# Editing a nanobody against a SEL1-like repeat protein

The target is a SEL1-like repeat protein from Escherichia.

Target sequence: MFYYEGLGGITVNKYKAIELLRKSATHGDPVAQHNLALIYSVGTKELPLDNKKAYAWFSAAYAHGLDKSVQYKLKMENRLTPEEFEKARILSKEYIEKYKN

Starting nanobody, numbered sequentially: QVQLVESGGGLVQAGGSLRLSCAASGSLSSLDVVGWYRQAPGKQRDFLAVISSRGTTYYADSVKGRFTISRDNAKNTAYLQMNSLKVEDTAVYYCAADFVGDLFQLYWGQGTQVTVSS

Predicted starting complex, target first:
Amino acid sequence: MFYYEGLGGITVNKYKAIELLRKSATHGDPVAQHNLALIYSVGTKELPLDNKKAYAWFSAAYAHGLDKSVQYKLKMENRLTPEEFEKARILSKEYIEKYKN
Amino acid sequence: QVQLVESGGGLVQAGGSLRLSCAASGSLSSLDVVGWYRQAPGKQRDFLAVISSRGTTYYADSVKGRFTISRDNAKNTAYLQMNSLKVEDTAVYYCAADFVGDLFQLYWGQGTQVTVSS
Repeated sequence: MFYYEGLGGITVNKYKAIELLRKSATHGDPVAQHNLALIYSVGTKELPLDNKKAYAWFSAAYAHGLDKSVQYKLKMENRLTPEEFEKARILSKEYIEKYKN
Repeated sequence: QVQLVESGGGLVQAGGSLRLSCAASGSLSSLDVVGWYRQAPGKQRDFLAVISSRGTTYYADSVKGRFTISRDNAKNTAYLQMNSLKVEDTAVYYCAADFVGDLFQLYWGQGTQVTVSS
């Protein structure tokens, strides 16, 4: 979860929370992969919206055992043009293979 | 208030077929992605099948070839055709769906019981 605290440190706390989530996702945690995909699907100041990466991380979460992620993966598919979908599909294969546990 | 309503459950002999329906009530929006799940007593909820508004489908390996997910967009309804039913398919069956225009607000039905007898 993301938190704001204090003066001057607000953005650092959110970036650190995202980096911890990314670290867990890249080590193959499907819950972390799903949550990272959610952030990419909405976008924040610290992690801008990227529908192709959202699709790919949901795909990885599904492949790595989090079955609910398939519905989110298909929701992302509806946001992609045919060209973007092909790139997202390639990225999905990379994430599934590279970031499995 | 939006509710998903499953129907079509019941008692069936092994080898038989059932068709489940999932319809939205109280919604002005079209169903987007619809999934079917099931939960047997004492077990975790299992994914079965999912269909997008464009007709893209995915199936769990355990039901591939026996179950078919479909939809009728004019009726705002999704279906799960279950053939060659086995005793192991006995469970409460749930649909889960979101709506066009929503951001991942997944609604769940209350479930419909399917009981397969030998």

All structures and binding outcomes here are predictions, with no experimental measurements behind them.

## V50D

The binder's Val50, in CDR2, rests against target Val70, Gln71 and Leu74. Any binding benefit from V50D?

None: it is a large predicted liability, and no reliable complex emerges. Burying a charge against this mostly nonpolar patch is probably costly.

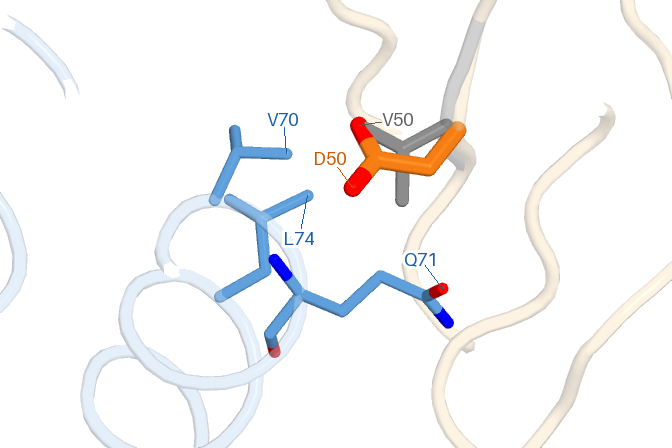
V50D overlaid on the earlier pose by Val70, Gln71 and Leu74, with the old side chain gray, the new orange and target residues blue. The close-ups each come from a single predicted structure, whose polar contacts are dashed; the text goes by what most predictions agree on, which may be fewer bonds.

## I51A/D102N

Ile51 in CDR2 grazes target Leu74, while Asp102 in CDR3 hydrogen-bonds through its backbone to target Lys75. What does I51A/D102N do to binding?

Nothing notable; predicted binding holds steady. Both contacts persist, though binder Ser53 loses its hydrogen bond to target Asn78. Neither original side chain seems essential.

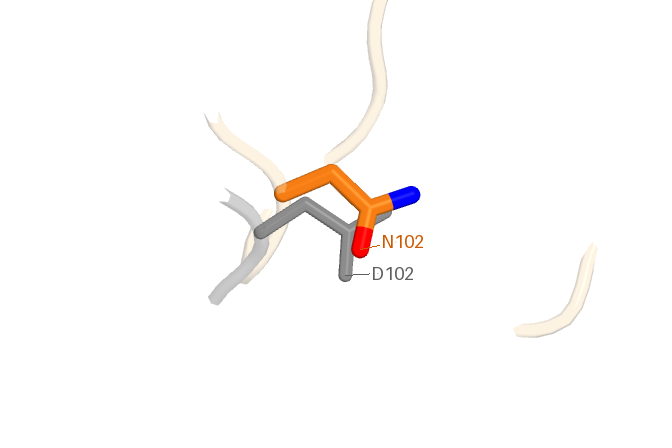
Close-up of D102N.

## Q105Y

Gln105 in CDR3 has no lasting contact with the target. Does Q105Y improve on the working design?

No, modelled binding is on a par. Tyrosine finds no steady partner either.

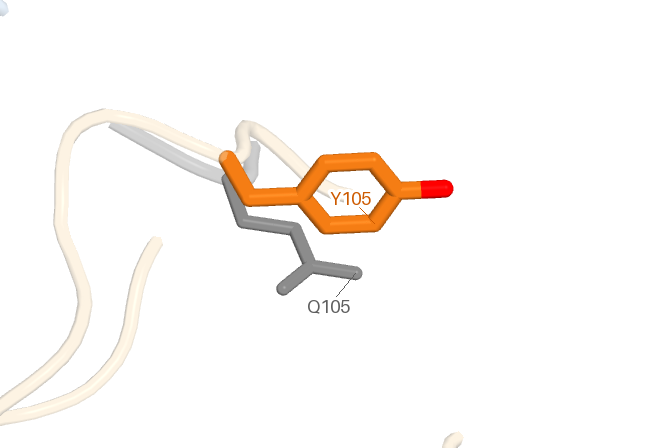
Close-up of Q105Y.

## D32N/S52T/S53G

Asp32 in CDR1 forms a salt bridge with target Lys75 and, like binder Ser53, hydrogen-bonds to target Asn78. Binder Ser52 touches target Leu74. With D32N/S52T/S53G, is binding predicted to drop?

Yes, sharply, leaving no trustworthy pose. Losing the charge and Ser53's hydroxyl could explain it, but the edits cannot be judged separately.

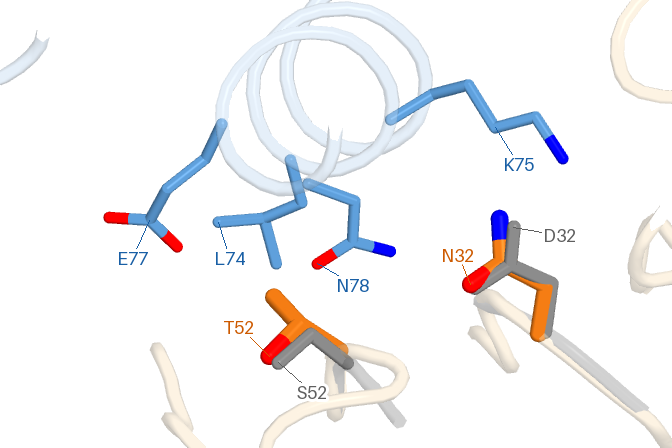
S52T and D32N overlaid on the earlier pose by Leu74, Lys75, Glu77 and Asn78.

## V33L

Val33 in CDR1 nestles among target Gln71, Leu74 and Lys75, its backbone hydrogen-bonded to Gln71. Is anything gained from V33L?

No, predicted binding suffers badly, and the binder cannot be placed with confidence. Leucine is also nonpolar, so the likely trouble is size or shape.

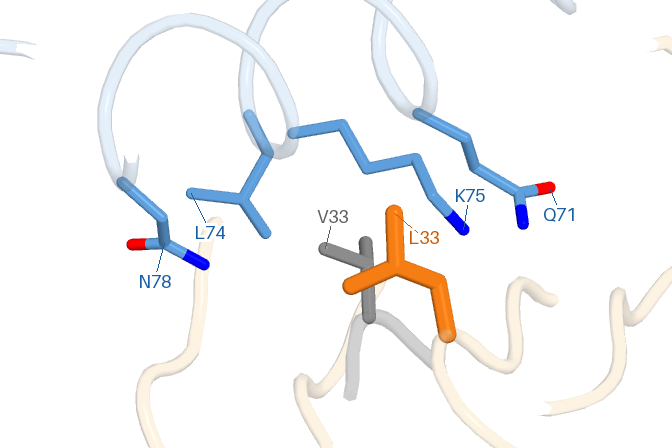
V33L beside Gln71, Leu74, Lys75 and Asn78.

## A96Y

Ala96 in CDR3 hydrogen-bonds to target Gln71 through its backbone. How does A96Y affect binding?

It strengthens predicted binding, and this variant becomes the working design. The ring lies against Gln71, while binder Tyr37 and Val50 stop pressing on that residue. Tyrosine probably fills space that alanine left open.

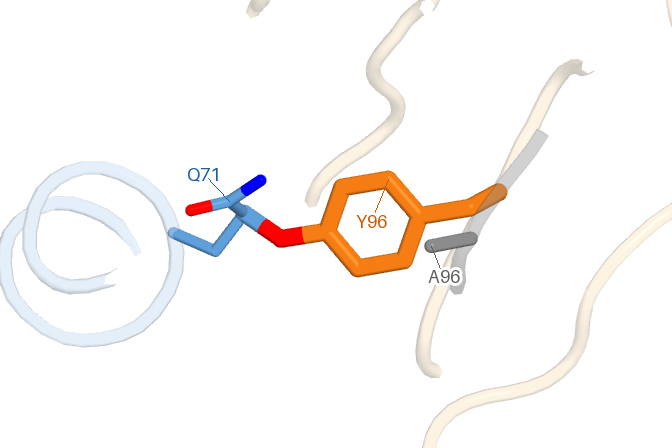
A96Y beside Gln71.

## Y96F/L106S

Tyr96 now leans on target Gln71, and Leu106 in CDR3 brushes target Tyr72. Does the Y96F/L106S version bind better?

No, computed binding declines, so Tyr96 and Leu106 stay. Phe96 still meets Gln71, and Ser106 adds a hydrogen bond to it. That bond may not repay the loss of tyrosine's hydroxyl or leucine's nonpolar bulk.

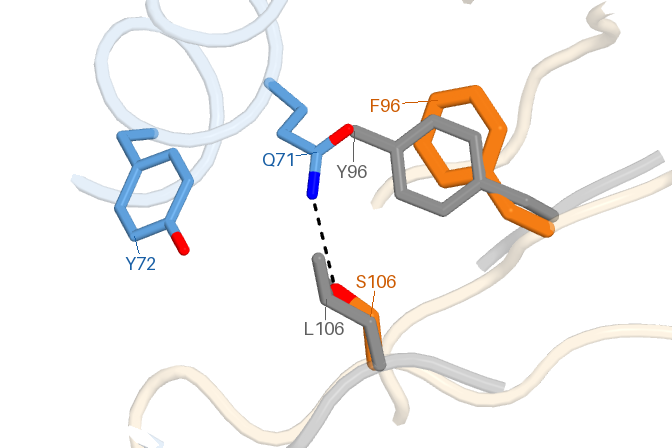
Y96F and L106S beside Gln71 and Tyr72.

## D102P

Binder Asp102 still holds target Lys75 by a backbone hydrogen bond. Would D102P lower predicted binding?

No, it stays level, and the edit is not kept. Pro102's backbone bonds to target Arg79 instead, and binder Gly101 takes over at Lys75. The loop appears adaptable here.

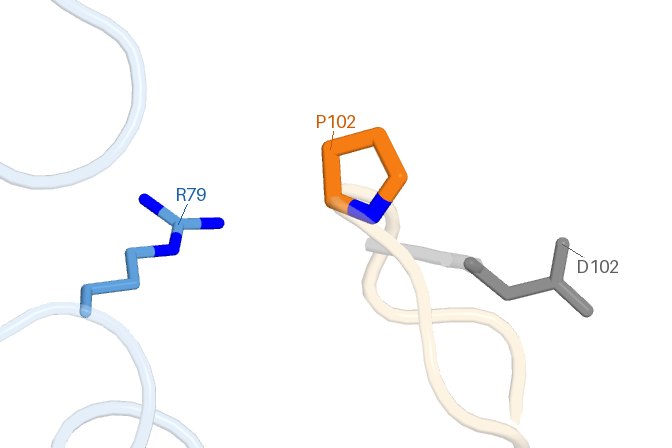
D102P beside Arg79, with the old binder overlaid on the new pose.

## T56R/Y58E/D102T

In CDR2, Thr56 touches target Leu74 and hydrogen-bonds to Glu77. Binder Tyr58 covers target Tyr62, Val70, Lys73 and Leu74, hydrogen-bonding to Lys73. Binder Asp102 has its backbone link to Lys75. Any benefit from T56R/Y58E/D102T?

Yes, a predicted benefit, and all three edits carry forward. Arg56 forms a salt bridge with Glu77 and lies along Leu74 and target Phe85. Glu58 forms another with Lys73, still touching Val70. Thr102 keeps the backbone link, and binder Arg54 engages target Asn78. Matching the helix's charges plausibly helps, though no edit earns the credit alone.

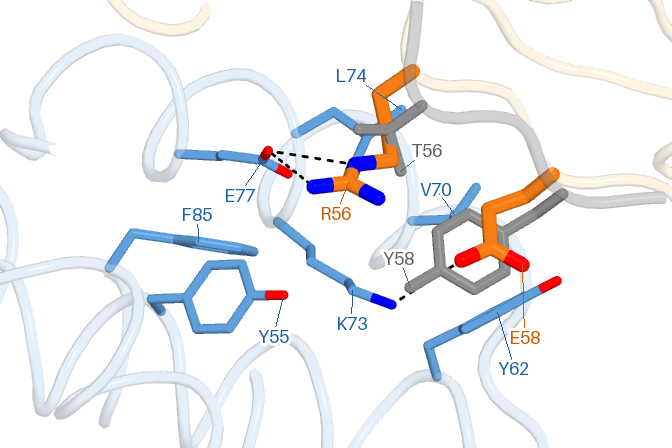
Y58E and T56R among target residues including Val70, Lys73, Leu74, Glu77 and Phe85.

## G35E/R54G/F104Q

Gly35 in CDR1 skims target Gln71. Arg54 in CDR2 rests on target Asn78 and hydrogen-bonds to the backbone of Glu77, Asn78 and Leu80. Phe104 in CDR3 fills a pocket of target Leu38, Ser41, Phe58, Tyr72, Lys75 and Met76. What does G35E/R54G/F104Q do?

It greatly weakens predicted binding, with no dependable pose. Crowding at 35, lost hydrogen bonds at 54 or a polar group in the largely nonpolar pocket could each contribute.

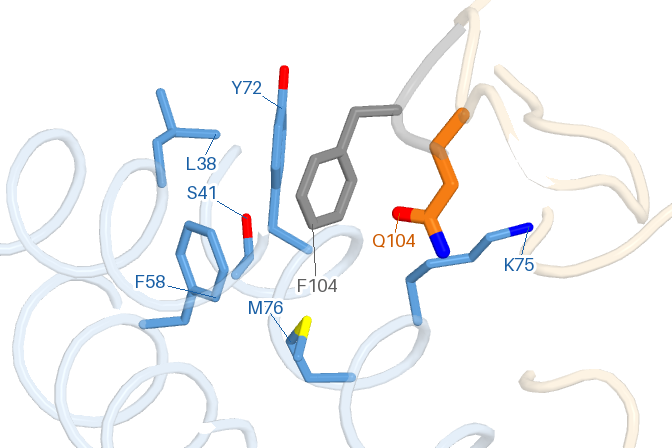
F104Q overlaid on the earlier pose among Leu38, Ser41, Phe58, Tyr72, Lys75 and Met76.

## L106F

Binder Leu106 now sits against target Tyr72. Does L106F improve binding?

No, the prediction is about the same, so leucine stays. The ring reaches target Gln71 as well as Tyr72, but extra contact need not mean a gain.

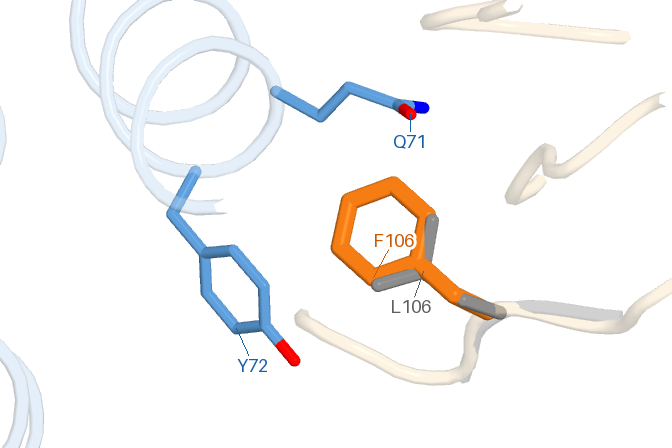
L106F beside Gln71 and Tyr72.

## R54K/E58M/F104Y

On the binder, Arg54 grips the target backbone around Asn78, Glu58 pairs with target Lys73, and Phe104 occupies its pocket. Suppose R54K/E58M/F104Y were introduced: is binding expected to drop?

Yes, it is predicted to fall. Lys54 keeps its backbone bond only to Asn78, and Met58 trades the salt bridge for broader packing. Tyr104 hydrogen-bonds to target Ser41 but leaves Phe58, Lys75 and Met76, while binder Asp32 and Phe99 lose contacts with Lys75. Any of these losses may matter.

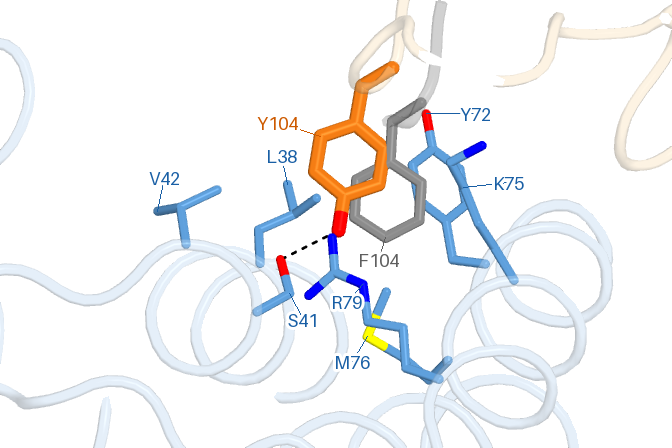
F104Y among target residues including Leu38, Ser41, Val42 and Tyr72.

## L31I/L106F

Leu31 in CDR1 makes no steady target contact, and binder Leu106 adjoins target Tyr72. Is there a benefit from L31I/L106F?

Yes, binding is predicted to improve, and both edits join the working design. Phe106 again meets Gln71 and Tyr72. Binder Tyr96 now hydrogen-bonds to Gln71 through its side chain rather than its backbone, while binder Tyr37 and Val50 let go of Gln71. Since L106F alone was neutral, Ile31 seems to matter, alone or in combination. It has no steady contact either, so the reason is unclear.

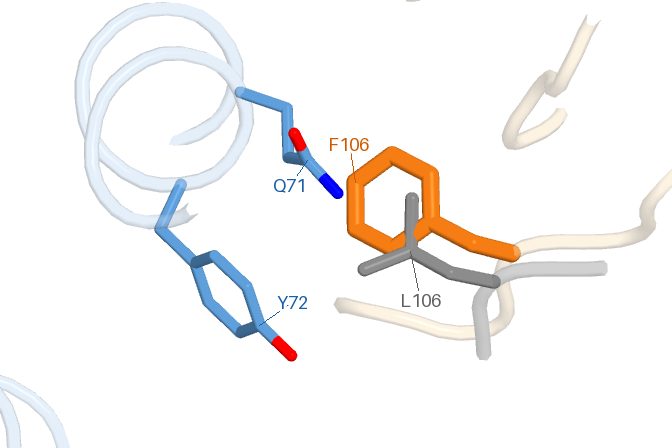
L106F beside Gln71 and Tyr72.

## F104L

Binder Phe104 spans the pocket from target Leu38 to Met76. What does F104L do to binding?

It weakens predicted binding. Leucine keeps target Tyr72, Lys75 and Met76 but no longer reaches Leu38, Ser41 or Phe58. Being nonpolar is apparently not enough; the side chain must also fill the space.

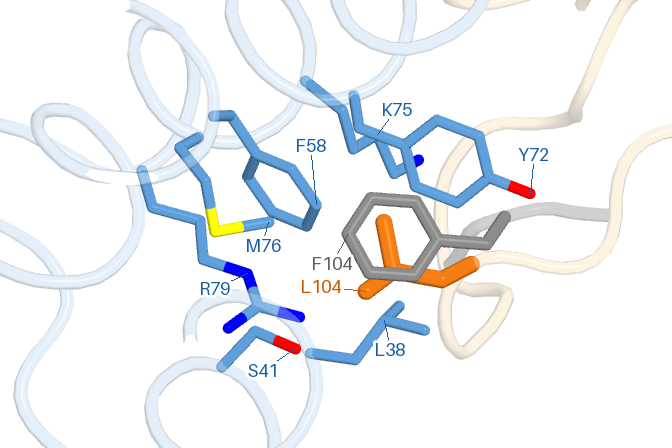
F104L among target residues including Leu38, Ser41, Phe58, Tyr72, Lys75 and Met76.

## Y96L/L103Q

Binder Tyr96 touches and hydrogen-bonds to target Gln71, and Leu103 in CDR3 lies against target Lys75 and Arg79. Does Y96L/L103Q outdo the working design?

No, modelled binding declines. Leu96 still touches Gln71 but bonds only through its backbone, and Gln103 exchanges its packing for a hydrogen bond to Arg79. Losing tyrosine's ring and hydroxyl, or leucine's cover over those long target side chains, may be responsible.

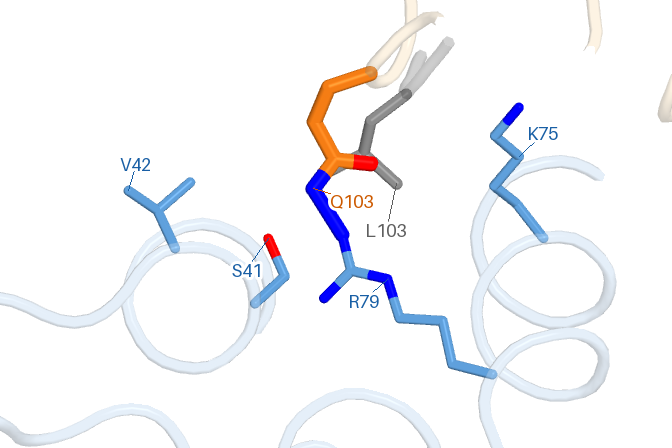
L103Q beside Ser41, Val42, Lys75 and Arg79.

## S53L/R54S/R56F

Binder Ser53 hydrogen-bonds to target Asn78, Arg54 binds the nearby target backbone, and Arg56 pairs with target Glu77. Would S53L/R54S/R56F reduce binding?

Yes, a drop is predicted. Leu53 only grazes Asn78, and Ser54 hydrogen-bonds just to Glu77. Phe56 touches target Glu77 and Phe85 but cannot form a salt bridge. This end of the helix seems to prefer the polar network.

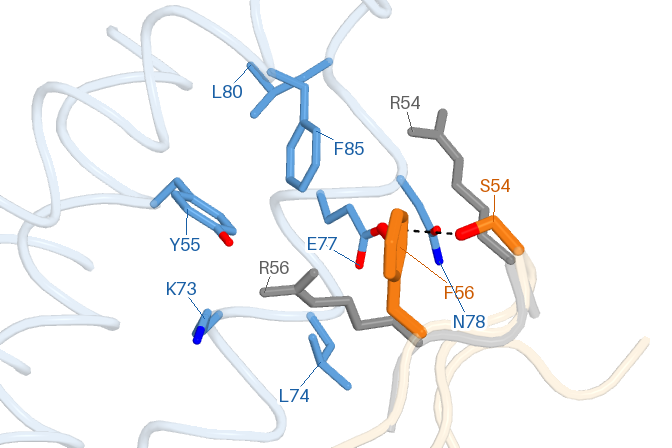
R56F and R54S among target residues including Leu74, Glu77, Asn78, Leu80 and Phe85.

## What this target wants

The best design carries L31I/T56R/Y58E/A96Y/D102T/L106F. It is predicted to bind far better than the starting nanobody, with a confidently modelled interface.

Final sequence: QVQLVESGGGLVQAGGSLRLSCAASGSLSSIDVVGWYRQAPGKQRDFLAVISSRGRTEYADSVKGRFTISRDNAKNTAYLQMNSLKVEDTAVYYCYADFVGTLFQFYWGQGTQVTVSS

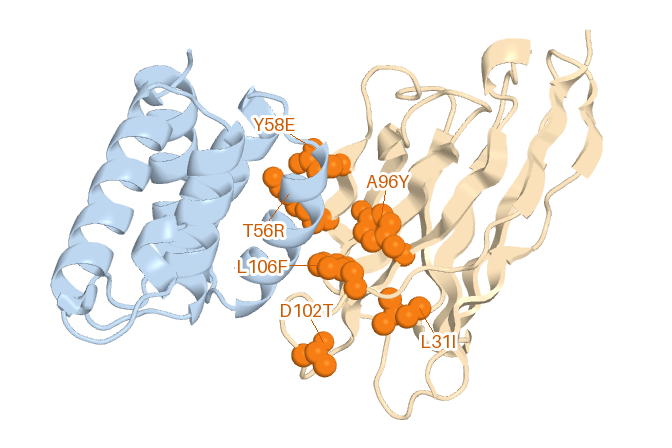
The final complex, with the target pale blue, the binder pale orange and changed side chains as orange spheres.

The predictions favor a binder that follows the target helix from Asp67 to Arg79. Its nonpolar core has Phe104 filling the pocket by target Leu38, Phe58 and Met76, with compact valines at 33 and 50 against target Leu74. Binder Tyr96 suits target Gln71. Ile31 and Phe106 help as a pair, and Leu103 covers target Lys75 and Arg79.

Around that core, the predictions favor complementary polar groups, although these were only tested in combinations or left unchanged. Binder Asp32 and Asp98 face target Lys75, Glu58 faces Lys73, Arg56 faces Glu77, and Ser53 and Arg54 hydrogen-bond around Asn78. Binder positions 102 and 105 appear tolerant.

They argue against burying a charge at 50, enlarging 33, shrinking 104 and, less certainly, making 104 polar or stripping CDR2 of its salt bridges and hydrogen bonds.